# Mutating an antibody against prophage integrase IntA

The starting design is an antibody Fv that sits across the strands and nearby helices of its target, prophage integrase IntA from Thiothrix winogradskyi. Every structure and binding verdict here comes from computation, not experiment.

Target: MSLTDVQVRNVKPKDKDYKLSDGKGLFLLVKMNDSKLWRFNYHFQKKEKSLSVGAYSEVSLKMARQKRDEARRLLDEGKDPSLEKRLKKQLNARGRSQLS

Starting design: VH: QVQLVQSGAEVKKPGSSVKVSCKASGGTFGINEISWVRQAPGQGLEWMGWIEIPVGKPNYAQKFQGRVIITADESSNTAYMELNSLKSEDTAVYYCAKYTEDFTFDGDEVSYTLSVIWGQGTMVTVSS VL: DIVLTQTPLSLPVSLGDQASISCRSSQSFDPYSFDSYLHWYLQKPGQSPKLLIYKASKRESGVPDRFSGSGSGTDFTLKISRVEAEDLGVYFCSQRDWDDKYTFGAGTKLELK

Co-folded model of the target and the binder:
């Protein structure tokens, strides 16, 4: 079931880390220290993987959904979103704008 | 070890409501999903809905939307399922089940496990 | 709604037989998310259901290795390599869809010939 902005804003930390699911692999990880981190859990080549999407509130629910959908499009292309993120970061660090 | 203890059997008239409780014993609900599943005599399992702890956000099966209310009280470690406008076909054993998902993250890899614990069931009989 | 079709509905066996139970989903589950994978439960007579297999193929703790699950897409199978008396009962498959709703199959009764 989809989250709402109100739910995301108002969640409180508990005695351990916990997740709140938005669907299609996206969830908010609520840390004991009150950090709220968007993550996308997915399956790739028989491995269970997780993409770090960003921290709430810098990354809004809407932005997190957009990033989740982008990651799923990469999966449709047979690409690992975590690897693609690392490759893009490496290319940008070398001063080359990356390709299409 | 946590156990789920449900309220006792009930006999109801058509048109009335029933509220079944599900209490965690030997621990707490923690951070879990509590599902409600029913089973009519001699029939299979039918999922009714669940509630996400601690947020208290319910999700209902379409068949029960508008008739079922699922709630939880974290302070008492008790979840509730209320079914309104009862009919004879609602005669069933009603179960609660605690779904515990655990994730461990290591970079871009994750380890996932699922554990499910069921209550003993509550017989609800609807007859005139 | 997803419909899960189990076959057979009744499976008579002798102890020591191999048993195979099929579950077919009316819709393909999400190939990327492990939240929408198929699960298997056993309900022994007079008892509540118990989880056996989650994510199509993973055994829950304490489940003997004679139980194995397989499948992907719409077709899933539970196998018992050597049926024991404690394995008798009704087996249900269950799937979580994209809206986080669950569905159960109608059940397969594993019983002695």
């Amino acid at each position: 079931m989809s989250l709402t902005d109100v739910q995301v804003r108002n969640v409180k930390p508990k005695d351990k880390d916990y997740k709140l699911s938005d669907g299609k692999g996206l969830f908010l990880l609520v840390k004991m220290n009150d950090s709220k981190l968007w993550r996308f859990n997915y399956h790739f080549q028989k491995k269970e993987k997780s993409l770090s999407v960003g921290a709430y509130s810098e990354v809004s629910l809407k932005m997190a959904r957009q990033k989740r959908d982008e990651a799923r499009r990469l999966l449709d292309e047979g690409k690992d979103p975590s690897l693609e993120k690392r490759l893009k970061k490496q290319l940008n660090a070398r001063g080359r704008s990356q390709l299409s | 070890q946590v156990q789920l203890v449900q309220s006792g059997a009930e006999v109801k008239k058509p048109g009335s409501s029933v509220k079944v409780s599900c209490k965690a014993s030997g621990g707490t609900f923690g951070i879990n999903e509590i599902s409600w599943v029913r089973q009519a005599p001699g029939q299979g399992l039918e999922w009714m809905g669940w509630i996400e702890i601690p947020v208290g956000k319910p999700n209902y099966a379409q068949k029960f939307q508008g008739r079922v209310i699922i709630t939880a009280d974290e302070s008492s470690n008790t979840a509730y399922m209320e079914l309104n406008s009862l009919k004879s076909e609602d005669t069933a054993v009603y179960y609660c089940a605690k779904y515990t998902e655990d994730f461990t993250f290591d970079g871009d890899e994750v380890s996932y496990t699922l554990s499910v614990i069921w209550g003993q069931g509550t017989m609800v009989t609807v007859s005139s | 709604d997803i419909v899960l079709t189990q076959t057979p509905l009744s499976l008579p066996v002798s102890l020591g037989d191999q048993a195979s139970i099929s579950c077919r989903s009316s819709q393909s589950f999400d190939p990327y998310s492990f939240d929408s994978y198929l699960h298997w439960y056993l309900q022994k007579p007079g008892q509540s259901p118990k989880l056996l297999i989650y994510k199509a193929s993973k055994r829950e703790s304490g489940v003997p290795d004679r139980f194995s699950g397989s499948g992907s897409g719409t077709d899933f199978t539970l196998k018992i390599s050597r049926v024991e008396a404690e394995d008798l009962g009704v087996y249900f498959c269950s799937q979580r869809d994209w809206d986080d709703k669950y569905t159960f199959g109608a059940g397969t009764k594993l019983e002695l010939k």

HC and LC mark the binder's heavy and light chains, each numbered sequentially; residues without a prefix belong to the target. In CDR-H3, HC F105 rests on F27, L29, R39 and S50, while HC D108 and HC V110 pair with the target's backbone. CDR-H1 and CDR-H2 gather around Y18, and CDR-L1 lies by H43 and L75.

## LC Y32N

Is this binder improved by LC Y32N? It appears so in the prediction, and this candidate becomes the running best.

Asparagine keeps the backbone hydrogen bond with H43 and the packing on L75, but drops tyrosine's bond to D76. LC D30 loses its salt bridge with R72, while LC F34 and LC K55 gain contacts with H43, which may outweigh those losses.

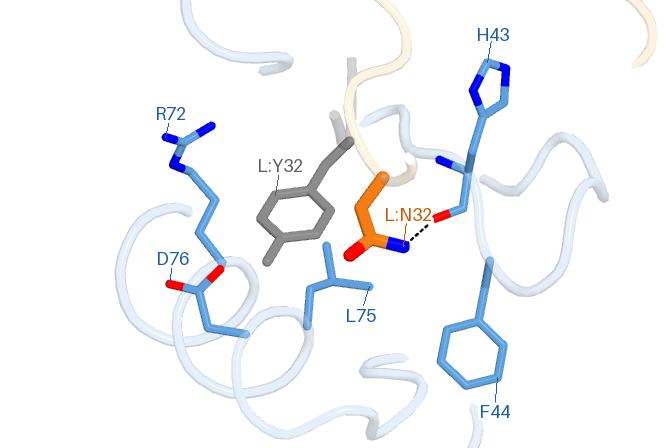
LC Y32N beside H43, L75 and D76, with the old side chain gray, the new one orange and target residues blue. Throughout, dashed lines are the polar contacts of just the one model drawn; the text goes by what most predictions agree on, which may be fewer bonds.

## LC F34L and LC D35N

Following LC F34L and LC D35N, how does binding compare with the running best? It is predicted to be worse.

Leucine loses the ring's packing on N41, Y42, H43 and E48, and asparagine loses aspartate's hydrogen bond to the G25 backbone. Either could be responsible.

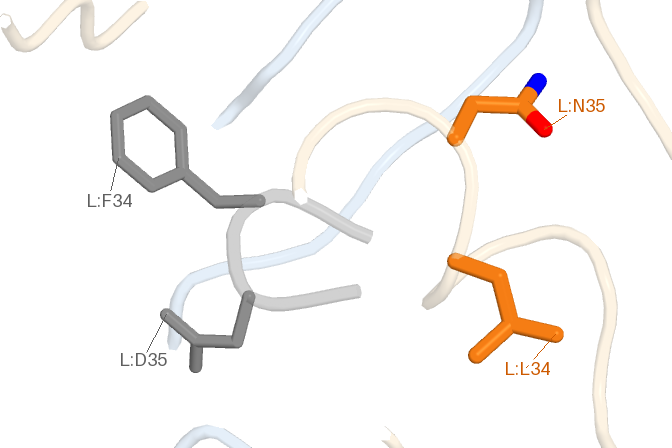
LC F34L and LC D35N, with the old binder laid onto the new pose and no target residue near enough to draw.

## HC F103I, LC F34L and LC D35E

Are HC F103I, LC F34L and LC D35E together beneficial, detrimental or neutral? Strongly detrimental, as modelled.

HC I103 still meets K19, but LC L34 retains only E48, and LC E35 loses the G25 bond. The visible damage centres on CDR-L1.

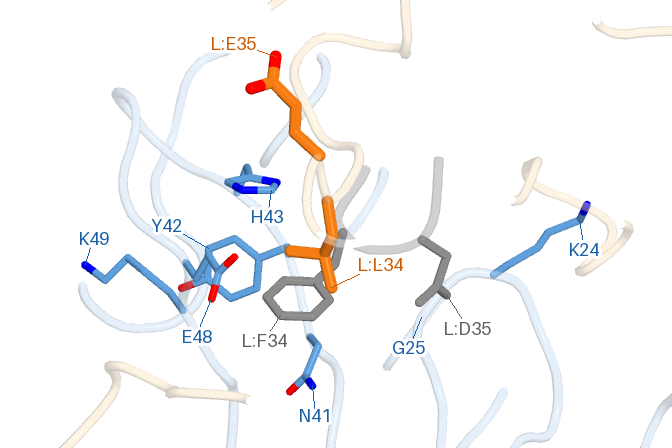
LC F34L and LC D35E with G25, N41, H43 and E48.

## HC G30S and HC I31T

What would you anticipate from HC G30S and HC I31T? Predicted binding improves, and both mutations are carried forward.

Serine reaches K14, where glycine had no lasting contact, and threonine adds K16 while keeping Y18. Small polar side chains plausibly suit this lysine-rich loop, though neither is tested alone.

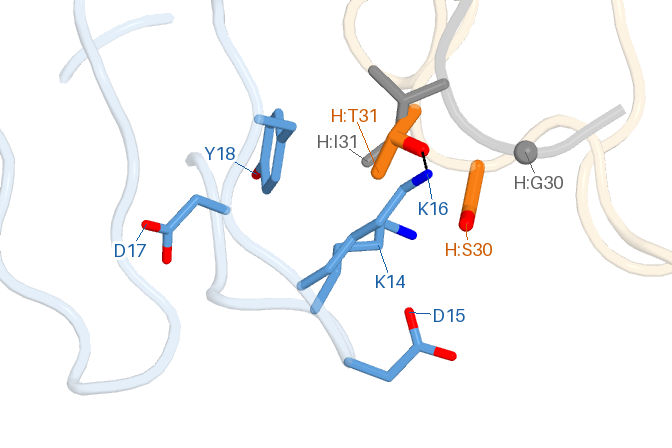
HC G30S and HC I31T beside K14, K16 and Y18.

## HC E52Q, LC N32Y and LC F34Y

Do HC E52Q, LC N32Y and LC F34Y give tighter, looser or the same binding? Looser, by computation.

Glutamine only brushes L20 and S21, where glutamate packed and hydrogen-bonded. LC Y32 adds contact with D76, but LC Y34 loses phenylalanine's hold on the strands around H43.

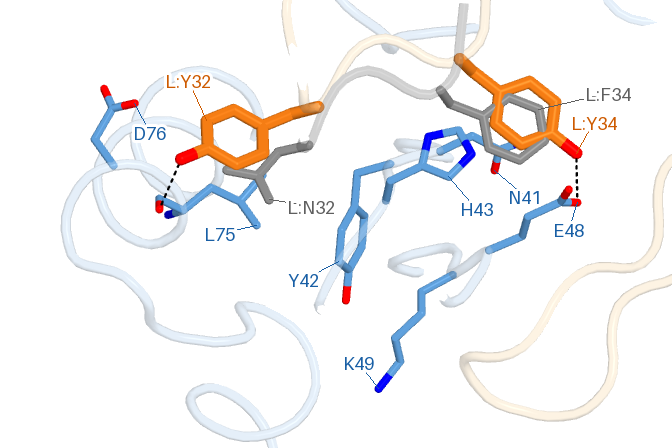
LC N32Y and LC F34Y with H43, E48, L75 and D76.

## HC T31Y, HC D108W and LC P31N

Do HC T31Y, HC D108W and LC P31N improve the binder? It appears not; predicted binding worsens greatly.

The candidate cannot be placed reliably, so its contacts are unknown. Tryptophan cannot replace the salt bridges from HC D108 to K49 and R86, a plausible cause, although the other mutations may contribute.

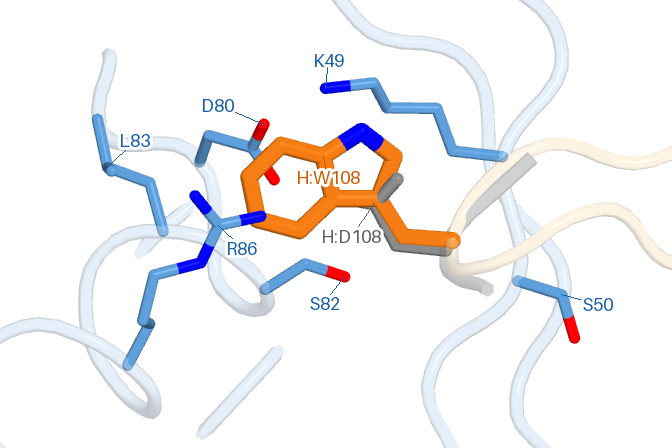
HC D108W among K49, S50, S82 and R86.

## LC F34L

How does LC F34L alone compare with the running best? It is predicted to bind far worse.

Leucine touches Y42 and H43 but misses N41 and E48, and the hydrogen bonds from LC S33 and LC K55 to H43 disappear. The phenyl ring probably both spans these strands and steadies its neighbours.

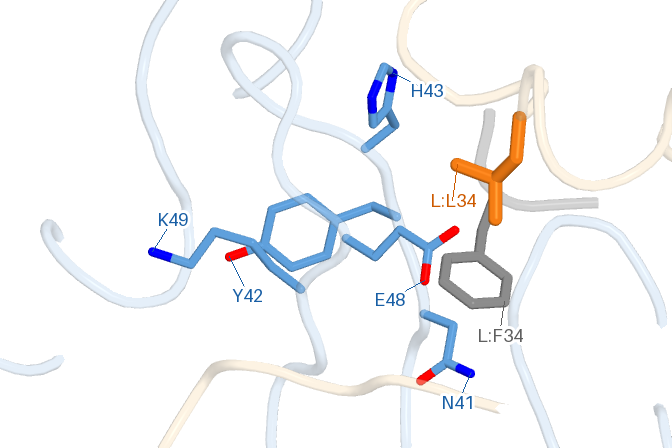
LC F34L with N41, Y42, H43 and E48.

## HC F105L

Is HC F105L beneficial, detrimental or neutral? Detrimental to computed binding.

Phenylalanine covers F27, L29, R39 and S50, whereas leucine keeps only R39. Hydrophobicity alone seems insufficient: this patch appears to need the ring's reach and flat face.

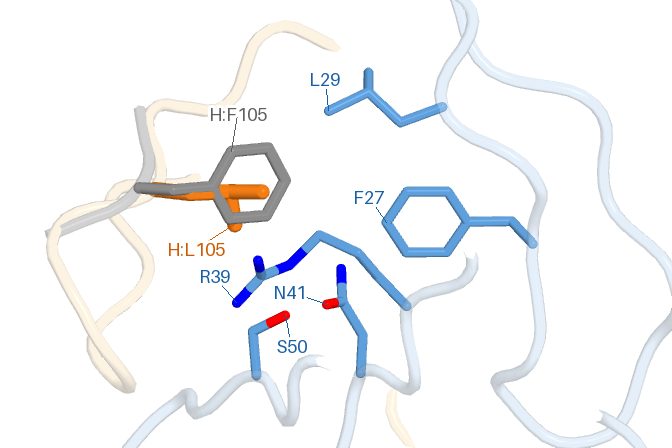
HC F105L with F27, L29, R39 and S50.

## HC E109N, HC V110D and LC N32K

If you tried HC E109N, HC V110D and LC N32K, what would you expect? A steep decline is predicted.

No trustworthy pose emerges to explain it. HC V110 had lain against E48, K49 and S50, so aspartate might be repelled by E48, but its effect is not isolated.

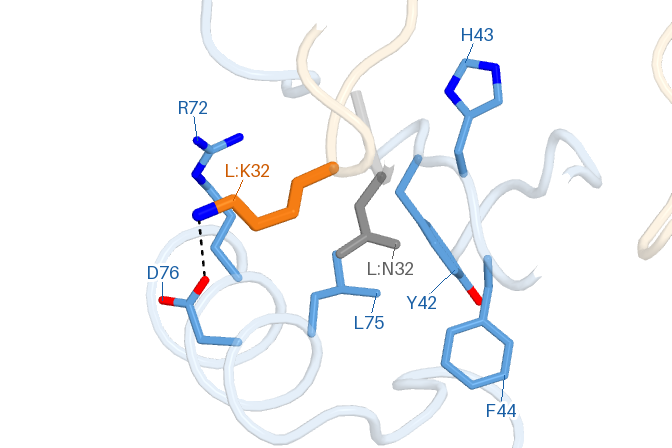
LC N32K near H43, R72, L75 and D76.

## HC F103I, HC F105I and LC S33Q

What is the verdict on HC F103I, HC F105I and LC S33Q: tighter, looser or the same? Much looser, as modelled.

HC I103 keeps K19, but HC I105 loses F27 and L29, as leucine did. LC Q33 also gives up the hydrogen bond from serine's backbone to H43.

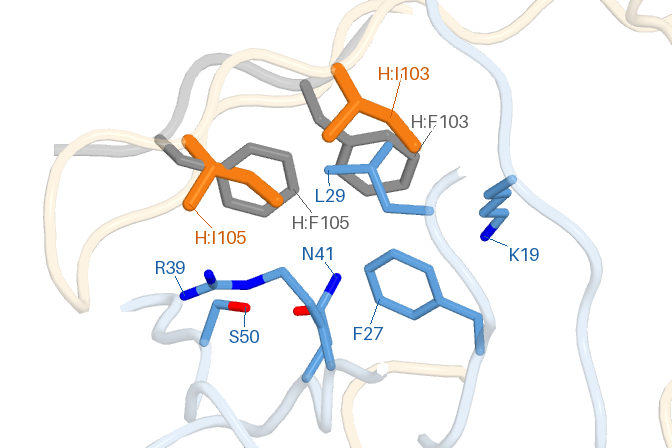
HC F103I and HC F105I with K19, F27, L29 and R39.

## HC K57I, HC F103H and LC R96E

Is the binder improved by HC K57I, HC F103H and LC R96E? It appears not; computed binding falls sharply.

HC I57 settles against M1 and Q7, and LC E96 removes a positive charge near K19, both seemingly helpful. However, HC H103 trades packing on K19 for a hydrogen bond to N41, and light-chain bonds to H43 vanish. The contacts single out no culprit.

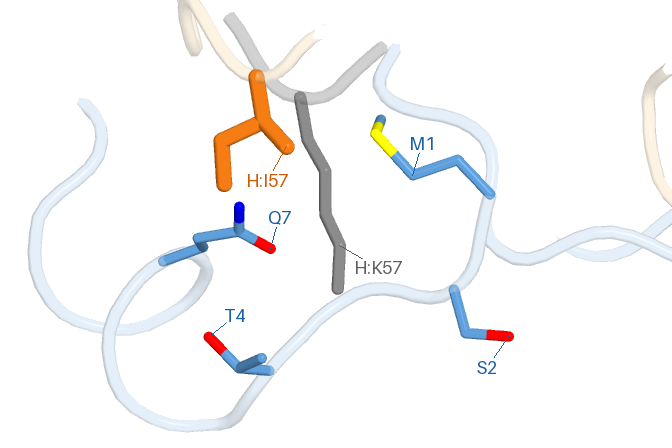
HC K57I beside M1, S2, T4 and Q7.

## HC E52N and LC S33Y

Following HC E52N and LC S33Y, how does the candidate compare? It is predicted to bind comparably, so the running best stays.

Asparagine loses glutamate's grip on L20 and S21. Tyrosine exchanges the H43 bond for packing on K24 and a bond to its backbone, so gains and losses may cancel.

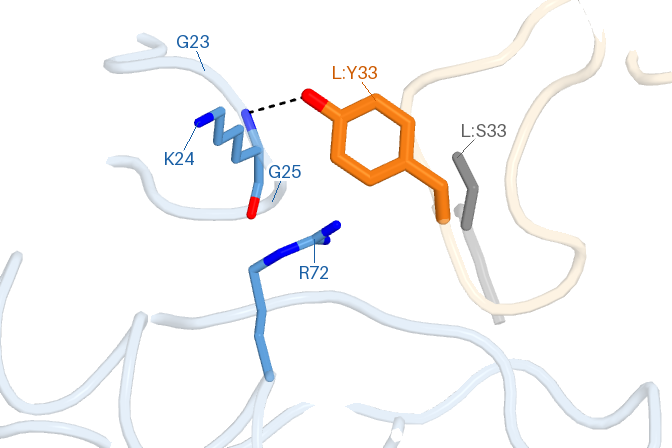
LC S33Y near K24, G25 and R72.

## HC S30G, LC P31R and LC N32Y

Are HC S30G, LC P31R and LC N32Y beneficial, detrimental or neutral as a set? Detrimental, in the prediction.

LC R31 gains a salt bridge and LC Y32 a hydrogen bond, both with D76. Yet backbone pairing and other contacts with H43 disappear, and glycine lets go of K14. Gaining D76 apparently cannot compensate.

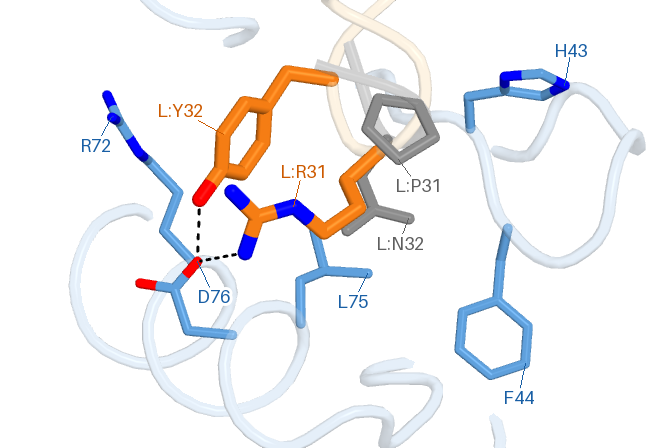
LC P31R and LC N32Y with H43, L75 and D76.

## HC E52F, LC N32Y and LC D99S

What would you anticipate from HC E52F, LC N32Y and LC D99S? An improvement is computed, making this the running best.

Phenylalanine gives up the S21 bond but adds Y18 to L20, a surface suited to a nonpolar ring. LC Y32 bonds to D76 while preserving its H43 pairing, and LC D30 regains R72. LC S99, like aspartate, only grazes M1. No mutation can take sole credit.

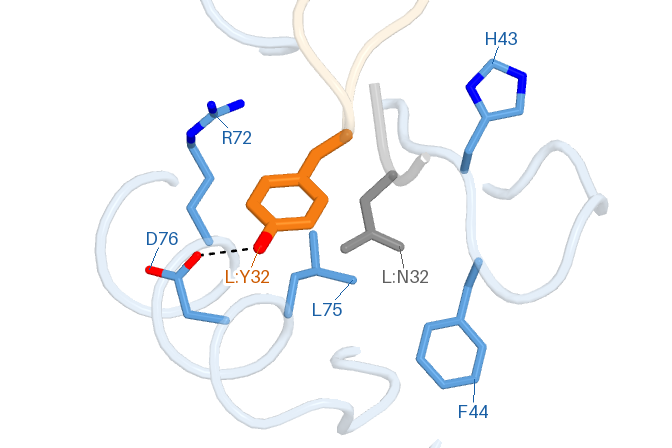
LC N32Y beside H43, R72, L75 and D76.

## HC T31Y, LC F34Y and LC A56T

Is binding tighter, looser or the same with HC T31Y, LC F34Y and LC A56T? Looser, as predicted.

HC Y31 adds D15, LC Y34 adds hydrogen bonds to the Y42 and K49 backbones, and LC T56 makes no lasting contact. Elsewhere, HC F52 loses Y18 and HC E101 its K16 bond. These mixed changes do not clearly explain the decline.

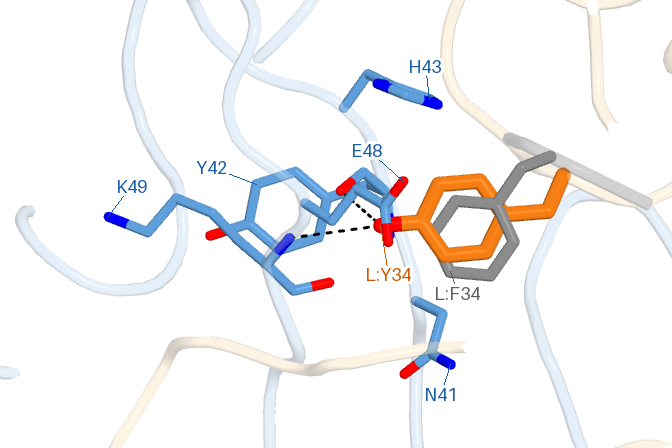
LC F34Y with Y42, H43, E48 and K49.

## What IntA wants from a binder

The overall best design carries HC G30S, HC I31T, HC E52F and LC D99S, with LC Y32 restored. It is predicted to bind far better than the start, with moderate confidence in its interface.

Final design: VH: QVQLVQSGAEVKKPGSSVKVSCKASGGTFSTNEISWVRQAPGQGLEWMGWIFIPVGKPNYAQKFQGRVIITADESSNTAYMELNSLKSEDTAVYYCAKYTEDFTFDGDEVSYTLSVIWGQGTMVTVSS VL: DIVLTQTPLSLPVSLGDQASISCRSSQSFDPYSFDSYLHWYLQKPGQSPKLLIYKASKRESGVPDRFSGSGSGTDFTLKISRVEAEDLGVYFCSQRDWSDKYTFGAGTKLELK

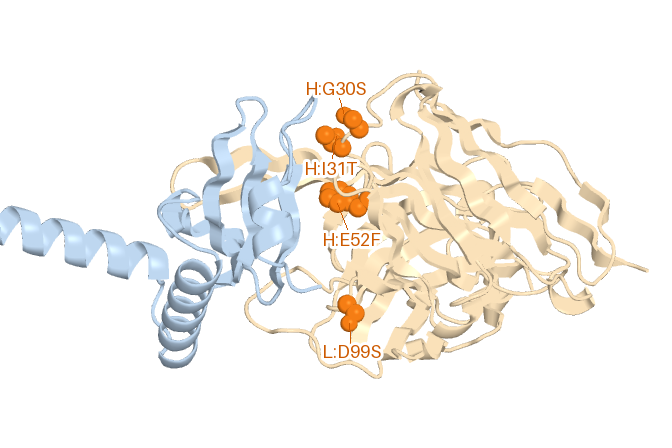
The final complex, with the target pale blue, the binder pale orange and side chains that differ from the start as orange spheres.

The predictions most clearly favor phenylalanine at LC 34, against N41, H43 and E48, and at HC 105, over F27 and L29. Leucine alone hurts at either position, and every candidate with LC Y34 or HC I105 also loses.

On evidence from combined mutations, they favor small polar residues at HC 30 and HC 31, a ring at HC 52 against Y18 and L20, and keeping HC F103 on K19, acidic HC D108 by K49 and R86, and nonpolar HC V110 along E48. LC 32 accommodates asparagine or tyrosine, with backbone pairing to H43 intact in every improvement. The predictions discourage shrinking the central rings or sacrificing that pairing for new polar contacts nearby.